# Side-chain swaps in a minibinder against a nucleotidyltransferase domain-containing protein

The target is a nucleotidyltransferase domain-containing protein from Nitrososphaerota.

Target sequence: MSEEPSIRSRRIAEKLVENLLKVFGENLVSVALFGSAARGEAREDSDIDLLIVIEGLPKDRFERYELFREAEERLGDEAFRISPILKTPEEASRITPLYLDLVEDSIILYDKGGFMRGILERLRKRLKELGAKRVRSGKCWYWILKPDLKFGEVIEIE

Starting binder sequence: SWPVTQLAESKKKIIEIYKELKKDPKIKRLSYSEVAEMINEILVKKGISLVVYSHESVKKIVKENQ

Predicted starting complex, target first:
């Protein structure tokens, strides 16, 4: 198999969406691919980074992963690099630094009622209003959320 | 400069939070992306500064500090 790694990662993620629909049905709310695969920059050893929003997940994160594994196991050996973040819709509505990555570099694979698309559109508008800048520092990057903010001021990105 | 100072402080906080999370050996059962998001959530609750590492950068810091 000499399939390009980003294309392979997206294909695997799309199969996972099908399996998630079988396991979770109407409770599946959204799946977004992010990271190097979403940018078209994946290597053979890159993770397949996914934000997965599911209604009714237990609060215990380890229990969530046990429920998720059923959908993952249906992929067999292709599941090797899947790197999920599992959230309820309520949790997914709270903005974190993850969402700054998603605004820039995500591919929404499944989105019931435009749930995630709406969140990201509102965040993109807010970042523009703030004059937010993305800055690279070596192999890392960061955001300056409001470049004209005075020392000691606090902002909210929700 | 002022963003560089805030960035260094943020990195120290990320590493400190990760060291606390590592005290539970079950953390190894979670993806690095999930662990990085747990760190992000803690940072948000603490009232985070205007200079914010990307999620990808937090994940890299986590991997470097296993």
């Amino acid at each position: 198999m000499s399939e390009e790694p980003s294309i392979r990662s997206r294909r695997i993620a799309e199969k996972l969406v099908e399996n998630l629909l079988k396991v979770f049905g109407e409770n599946l709310v959204s799946v977004a691919l992010f990271g190097s695969a979403a940018r078209g920059e994946a290597r053979e050893d890159s993770d397949i980074d996914l934000l997965i929003v599911i209604e009714g997940l237990p609060k215990d994160r380890f229990e969530r992963y046990e429920l998720f594994r059923e959908a993952e196991e249906r992929l067999g050996d292709e599941a090797f690099r899947i790197s999920p973040i599992l959230k309820t819709p309520e949790e997914a509505s709270r903005i974190t630094p993850l969402y700054l990555d998603l605004v820039e570099d995500s591919i929404i694979l499944y989105d019931k009622g435009g749930f995630m698309r709406g969140i990201l559109e509102r965040l993109r508008k807010r970042l523009k209003e703030l004059g937010a800048k993305r800055v690279r520092s070596g192999k890392c990057w960061y955001w300056i959320l409001k470049p004209d903010l005075k020392f000691g001021e606090v902002i909210e990105i929700e | 400069s002022w963003p560089v100072t805030q960035l260094a402080e943020s990195k120290k906080k990320i590493i400190e939070i990760y060291k606390e999370l590592k005290k539970d050996p079950k953390i190894k059962r979670l993806s690095y992306s999930e662990v990085a998001e747990m760190i992000n959530e803690i940072l948000v609750k603490k009232g985070i500064s205007l200079v914010v590492y990307s999620h990808e950068s937090v994940k890299k810091i986590v991997k470097e500090n296993q």

All structures and outcomes here are computed predictions for the binding interface, not measurements.

## Trial 1: R29V, S33V and E34Q

The swaps R29V, S33V and E34Q are evaluated together, and their predicted effect on binding is neutral. Binder V29, in helix 2, settles against target F62. In helix 3, V33 gives up serine's hydrogen bonds to target D49 and S83, while Q34 loses the salt bridge to target R61. New nonpolar contact may offset the polar losses. The starting design remains the incumbent, the best design so far.

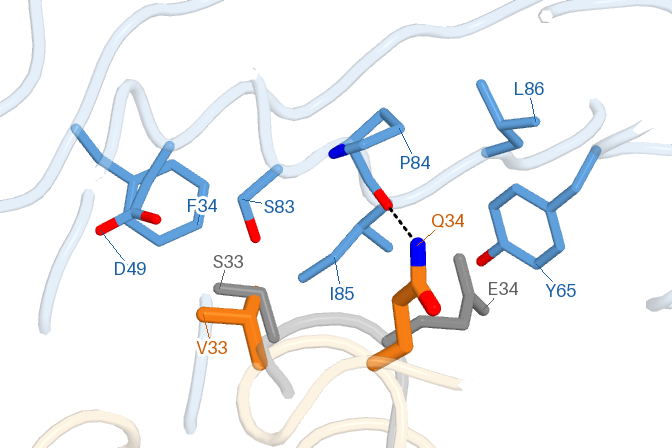
E34Q and S33V near target D49, Y65, S83 and I85, with old side chains gray, new ones orange and target residues blue. Throughout, dashed lines are the polar contacts of just the one model drawn; only those that persist from model to model count as bonds in the text.

## Trial 2: V52L

The V52L variant is predicted to bind the target better. This binder strand residue keeps its backbone hydrogen bond with target W143 and its contact with L145, but leaves P97 and L100. Meanwhile, binder W2 gains contact with target I95, T96 and P97, so the benefit may be indirect. L52 enters the incumbent.

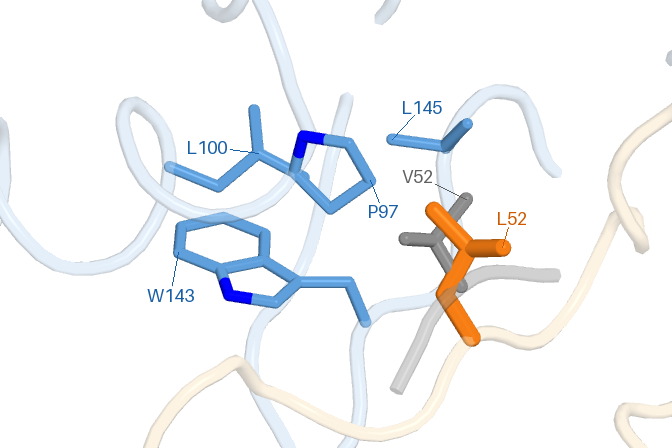
V52L beside target P97, L100, W143 and L145.

## Trial 3: E34L, N40Y and Y53W

With E34L, N40Y and Y53W in place, modelled binding is weaker than for the incumbent. Binder L34 still touches target I85, but cannot reproduce glutamate's salt bridge to R61 or its hydrogen bonds to Y65 and the L86 backbone. Binder Y40 stays against target P97, and W53 reaches target C140. The lost polar bonds are a plausible cause, although binder W2 also loses its recently gained contacts. The swaps are dropped.

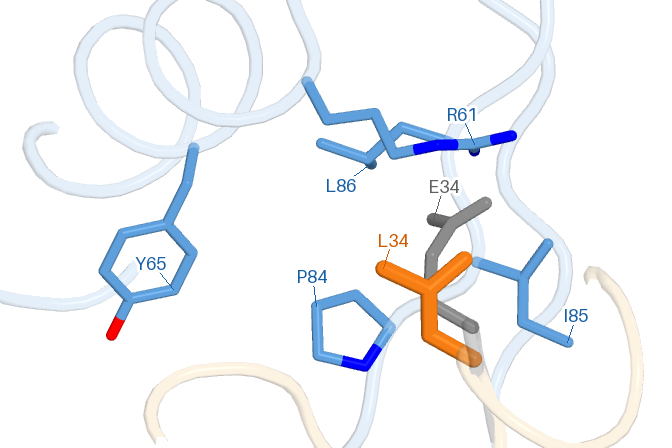
E34L beside target R61, Y65, I85 and L86.

## Trial 4: I48W, L52V and H55F

Computed binding after I48W, L52V and H55F is better than that of the incumbent. Binder I48, in a loop, only grazes target L145, whereas tryptophan spreads across I95, T96, P97, L100, L145 and I157. In helix 4, binder F55 keeps histidine's contacts and adds target I85. Binder V52 retains the strand's backbone bond. Covering a largely hydrophobic patch with the indole ring is an attractive explanation, but no swap is tested alone. All three carry forward.

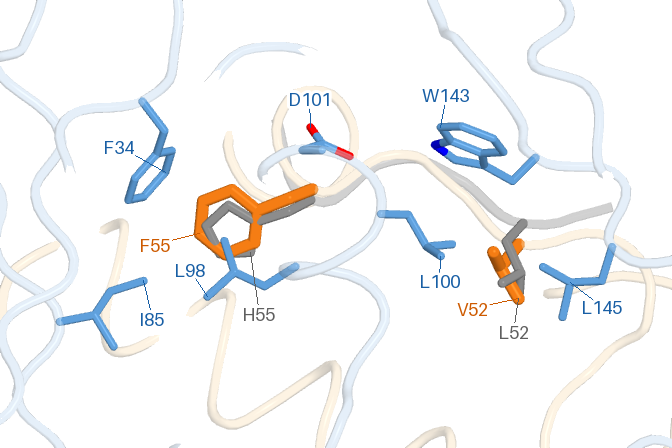
H55F and L52V among target F34, I85, L98, W143 and L145.

## Trial 5: E37I

Once E37I is made, the binder is expected to grip the target more loosely than the incumbent does. Binder E37, in helix 3, forms a salt bridge with target K87 and a hydrogen bond with T96 while lying against I85 and L98. Isoleucine preserves only the I85 and L98 contacts, suggesting that this site needs the carboxylate as well as the carbon chain. E37 stays.

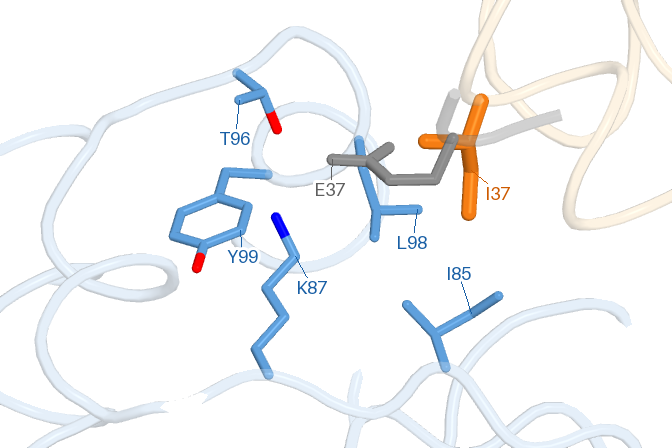
E37I beside target I85, K87, T96 and L98.

## Trial 6: K26R, Y32F and F55E

K26R, Y32F and F55E are assessed as a set, and the prediction is neutral. Binder R26 rests on target F62 as lysine does, and F32, like tyrosine, only brushes target S83. Binder E55 loses the ring's contacts with target F34 and I85 but keeps its backbone hydrogen bond to D101. New contacts from binder L7 to target Y142 and binder L50 to target I155 may compensate. The incumbent is unchanged.

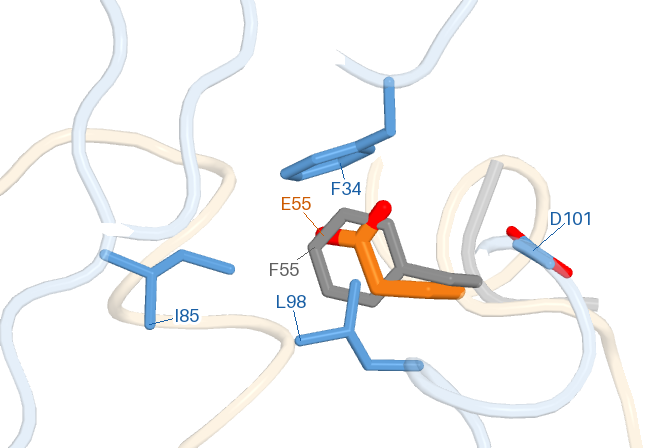
F55E beside target F34, I85, L98 and D101.

## Trial 7: K26E, E34F and E37L

The variant carrying K26E, E34F and E37L is predicted to bind worse. Binder E26 has no lasting hold on target F62, while F34 and L37 forfeit the salt bridges to target R61 and K87. Hydrophobic groups seem poor partners for these basic residues, though the cost cannot be divided among the swaps. None is kept.

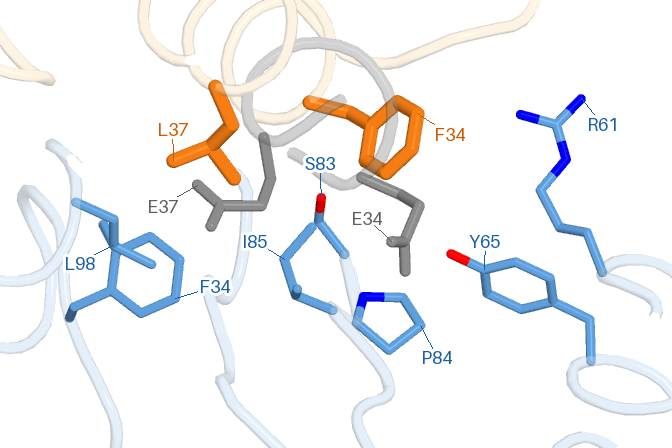
E37L and E34F near target R61, Y65, I85 and L98.

## Trial 8: L30F

With L30F in place, predicted binding is about the same as for the incumbent. Leucine in this binder loop already meets target R61 and F62, and phenylalanine extends the contact to Y65. The larger ring apparently adds little that leucine does not supply. L30 stays.

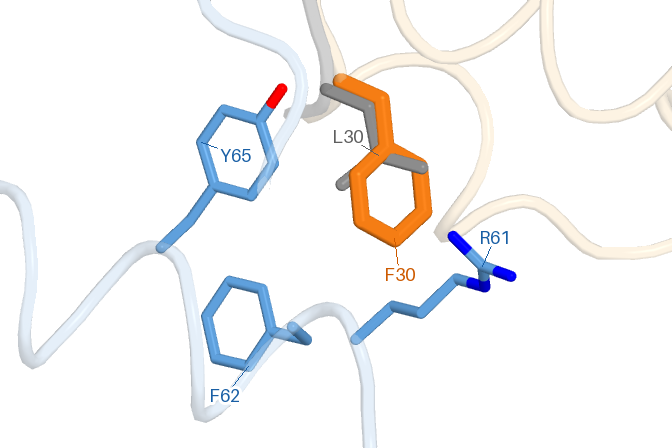
L30F beside target R61, F62 and Y65.

## Trial 9: P3V, T5R and N40S

Modelled binding after P3V, T5R and N40S is better than that of the incumbent. In binder helix 1, P3 hardly reaches the target, but V3 lies against target Y142, now joined by binder L7. Position 5 makes no persistent contact before or after. Binder S40 keeps asparagine's contact with target P97, and binder W48 and L50 both gain target I155. Improved hydrophobic seating may explain the gain, without singling out a swap. All three enter the incumbent.

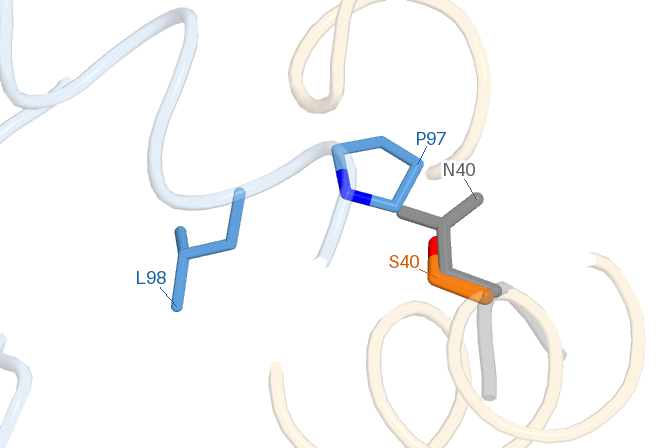
N40S beside target P97 and L98.

## Trial 10: L50R

Once L50R is made, the binder is expected to hold the target about as tightly as the incumbent does. This binder loop residue keeps its backbone bond with target L145. Arginine trades leucine's nonpolar contacts with target I144 and I155 for hydrogen bonds to the backbone of K146 and P147, apparently an even exchange. L50 stays.

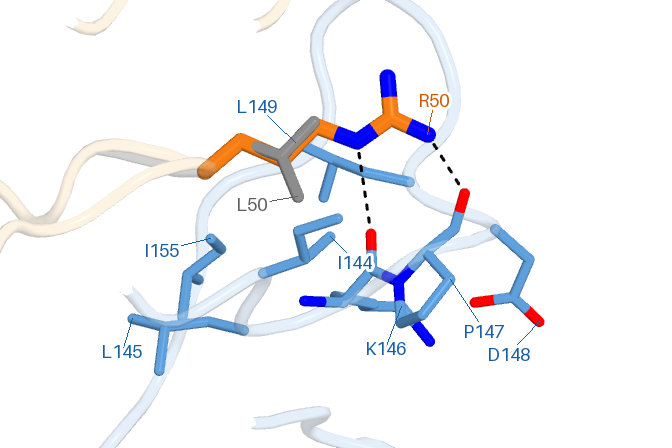
L50R among target I144, L145, K146, P147, L149 and I155.

## Trial 11: V3D

V3D is evaluated for its effect on binding, and the computed call is neutral. Binder D3 remains against target Y142 and adds a hydrogen bond to it. That bond may merely repay the cost of taking water away from a charged group. The incumbent keeps V3.

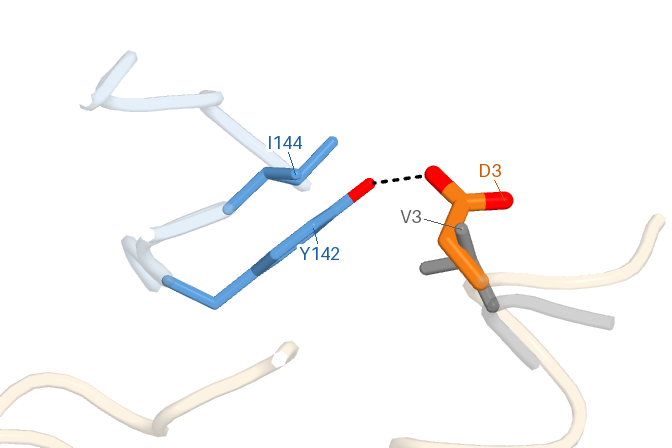
V3D beside target Y142 and I144.

## Trial 12: S40W

The S40W variant is predicted to bind the target worse. Serine and tryptophan at this binder helix 3 position both touch target P97, so the contacts do not explain the loss. Crowding is possible, and would fit the presence of Y40 in the unfavorable trial 3. S40 stays.

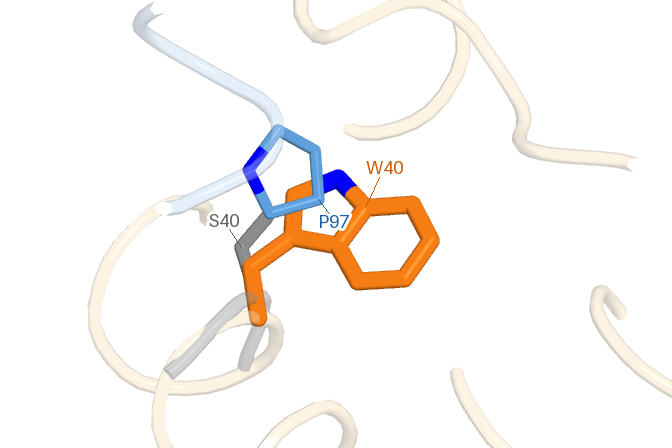
S40W beside target P97.

## Trial 13: D24Y, L30K and F55I

With D24Y, L30K and F55I in place, computed binding is weaker than for the incumbent. Binder Y24 loses aspartate's faint contact with target F62. Binder K30 only skims target R61, F62 and Y65, where leucine sits snugly, and its charge may be unwelcome near R61. Binder I55 no longer reaches target I85. Thinner nonpolar contact at either 30 or 55 could contribute, and the swaps are discarded.

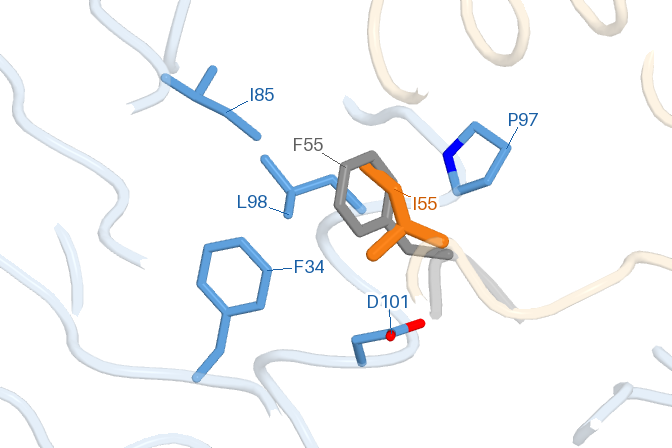
F55I beside target F34, I85, L98 and D101.

## Trial 14: L7M, V52L and K60L

Predicted binding after L7M, V52L and K60L is on par with that of the incumbent. Binder M7 preserves the contact with target Y142, L52 adds nonpolar contact with target W143, and L60 closes on target K139. Although V52L helps in trial 2, there is no net gain here, perhaps because W48 now covers the patch that binder W2 reaches in that trial, or because the companion swaps cancel it. The incumbent stands.

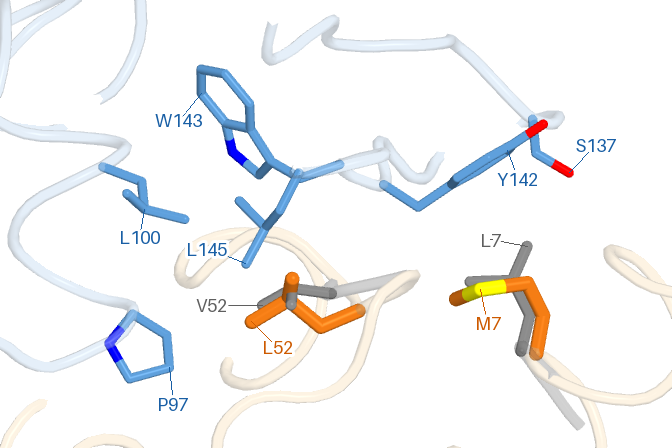
V52L and L7M near target P97, Y142, W143 and L145.

## Trial 15: E34Y, E37Y and F55H

Once E34Y, E37Y and F55H are made, the binder is expected to grip more loosely than the incumbent does. The binder's tyrosines still touch target R61 and K87 but cannot form salt bridges, and H55 loses target F34 and I85. The result is consistent with a need for the glutamates' polar bonds, though position 55 may share the cost. None carries forward.

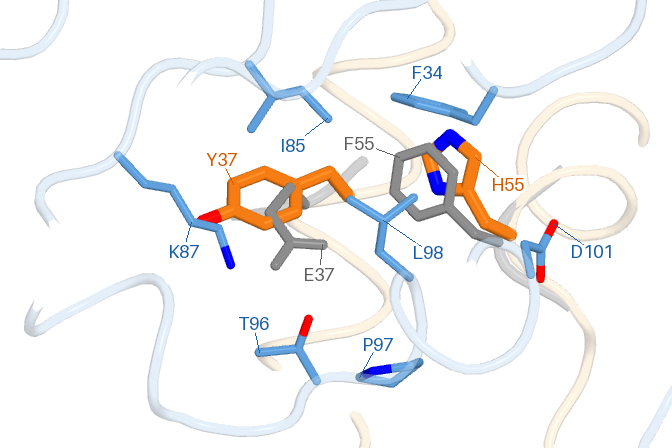
F55H and E37Y among target F34, I85, K87, T96 and L98.

## Trial 16: S33M, V52W and E56D

S33M, V52W and E56D are evaluated together, and the predicted effect is strongly unfavorable. Binder M33 touches target F34 and D49 but loses serine's hydrogen bonds to D49 and S83. The shorter binder D56 loses the salt bridge to target R39, and W52 adds bulk without new partners. Binder S31 also loses its bond to the target P84 backbone. Since V33 is tolerated in trial 1, the missing S33 bonds alone seem insufficient; crowding or the broken salt bridge may matter too. The incumbent is retained.

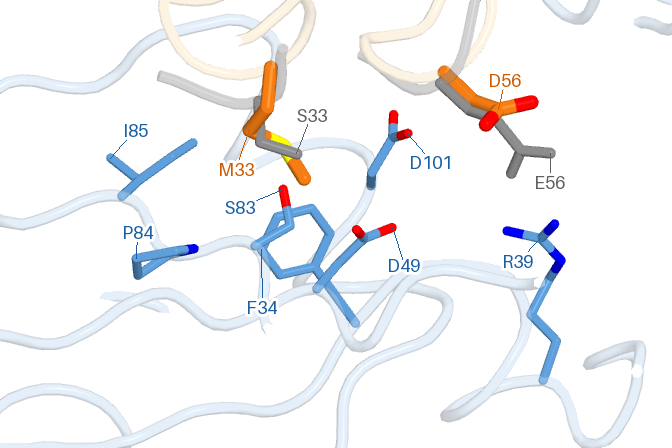
S33M and E56D near target F34, R39, D49, S83 and D101.

## The resulting design: P3V, T5R, N40S, I48W and H55F

The best design overall is the incumbent from trial 9, which is predicted to bind far better than the start and has a confidently modelled interface. Position 52 has returned to its original valine.

Final binder sequence: SWVVRQLAESKKKIIEIYKELKKDPKIKRLSYSEVAEMISEILVKKGWSLVVYSFESVKKIVKENQ

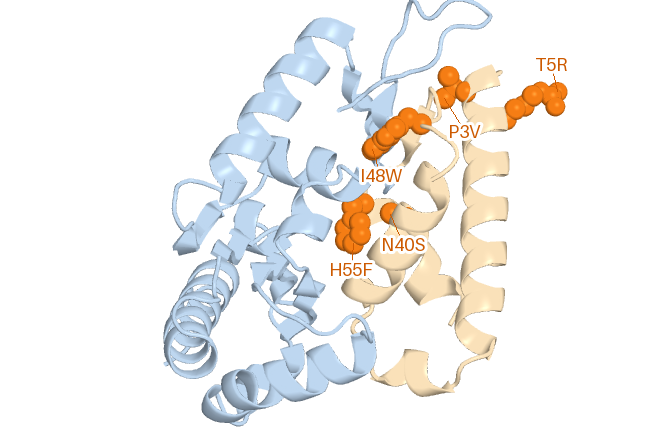
The whole final complex, with the target pale blue, the binder pale orange and the side chains that differ from the start as orange spheres.

## What this target wants from a binder

The predictions favor an acidic face on binder helix 3, with E34, E37 and E41 opposite target R61 and K87. The evidence is clearest for E37, which is replaced on its own. At position 34, glutamine appears in a neutral combination, while every combination with a hydrophobic or aromatic residue fares worse. In helix 4, binder E56 pairs with target R39, and K59 and K63 with target D47, though none is tested alone.

They also favor hydrophobic cover around these charges: binder W48 across the target patch around P97 and L145, leucine or phenylalanine at 30 against target F62, and F55 against target F34 and I85. W48 and F55 arrive together, and one combination loses F55 without penalty. Binder L50, V52 and S54 supply backbone hydrogen bonds to target L145, W143 and W141. Valine or leucine suits 52, while 3 and 50 accept either their nonpolar residues or the hydrogen-bonding replacements tried.

The predictions argue against hydrophobic replacements for binder E34 and E37 and against a large ring at 40, where serine fits. More tentatively, they disfavor lysine at 30 and the combination of extra bulk at 33 and 52 with a shortened acid at 56.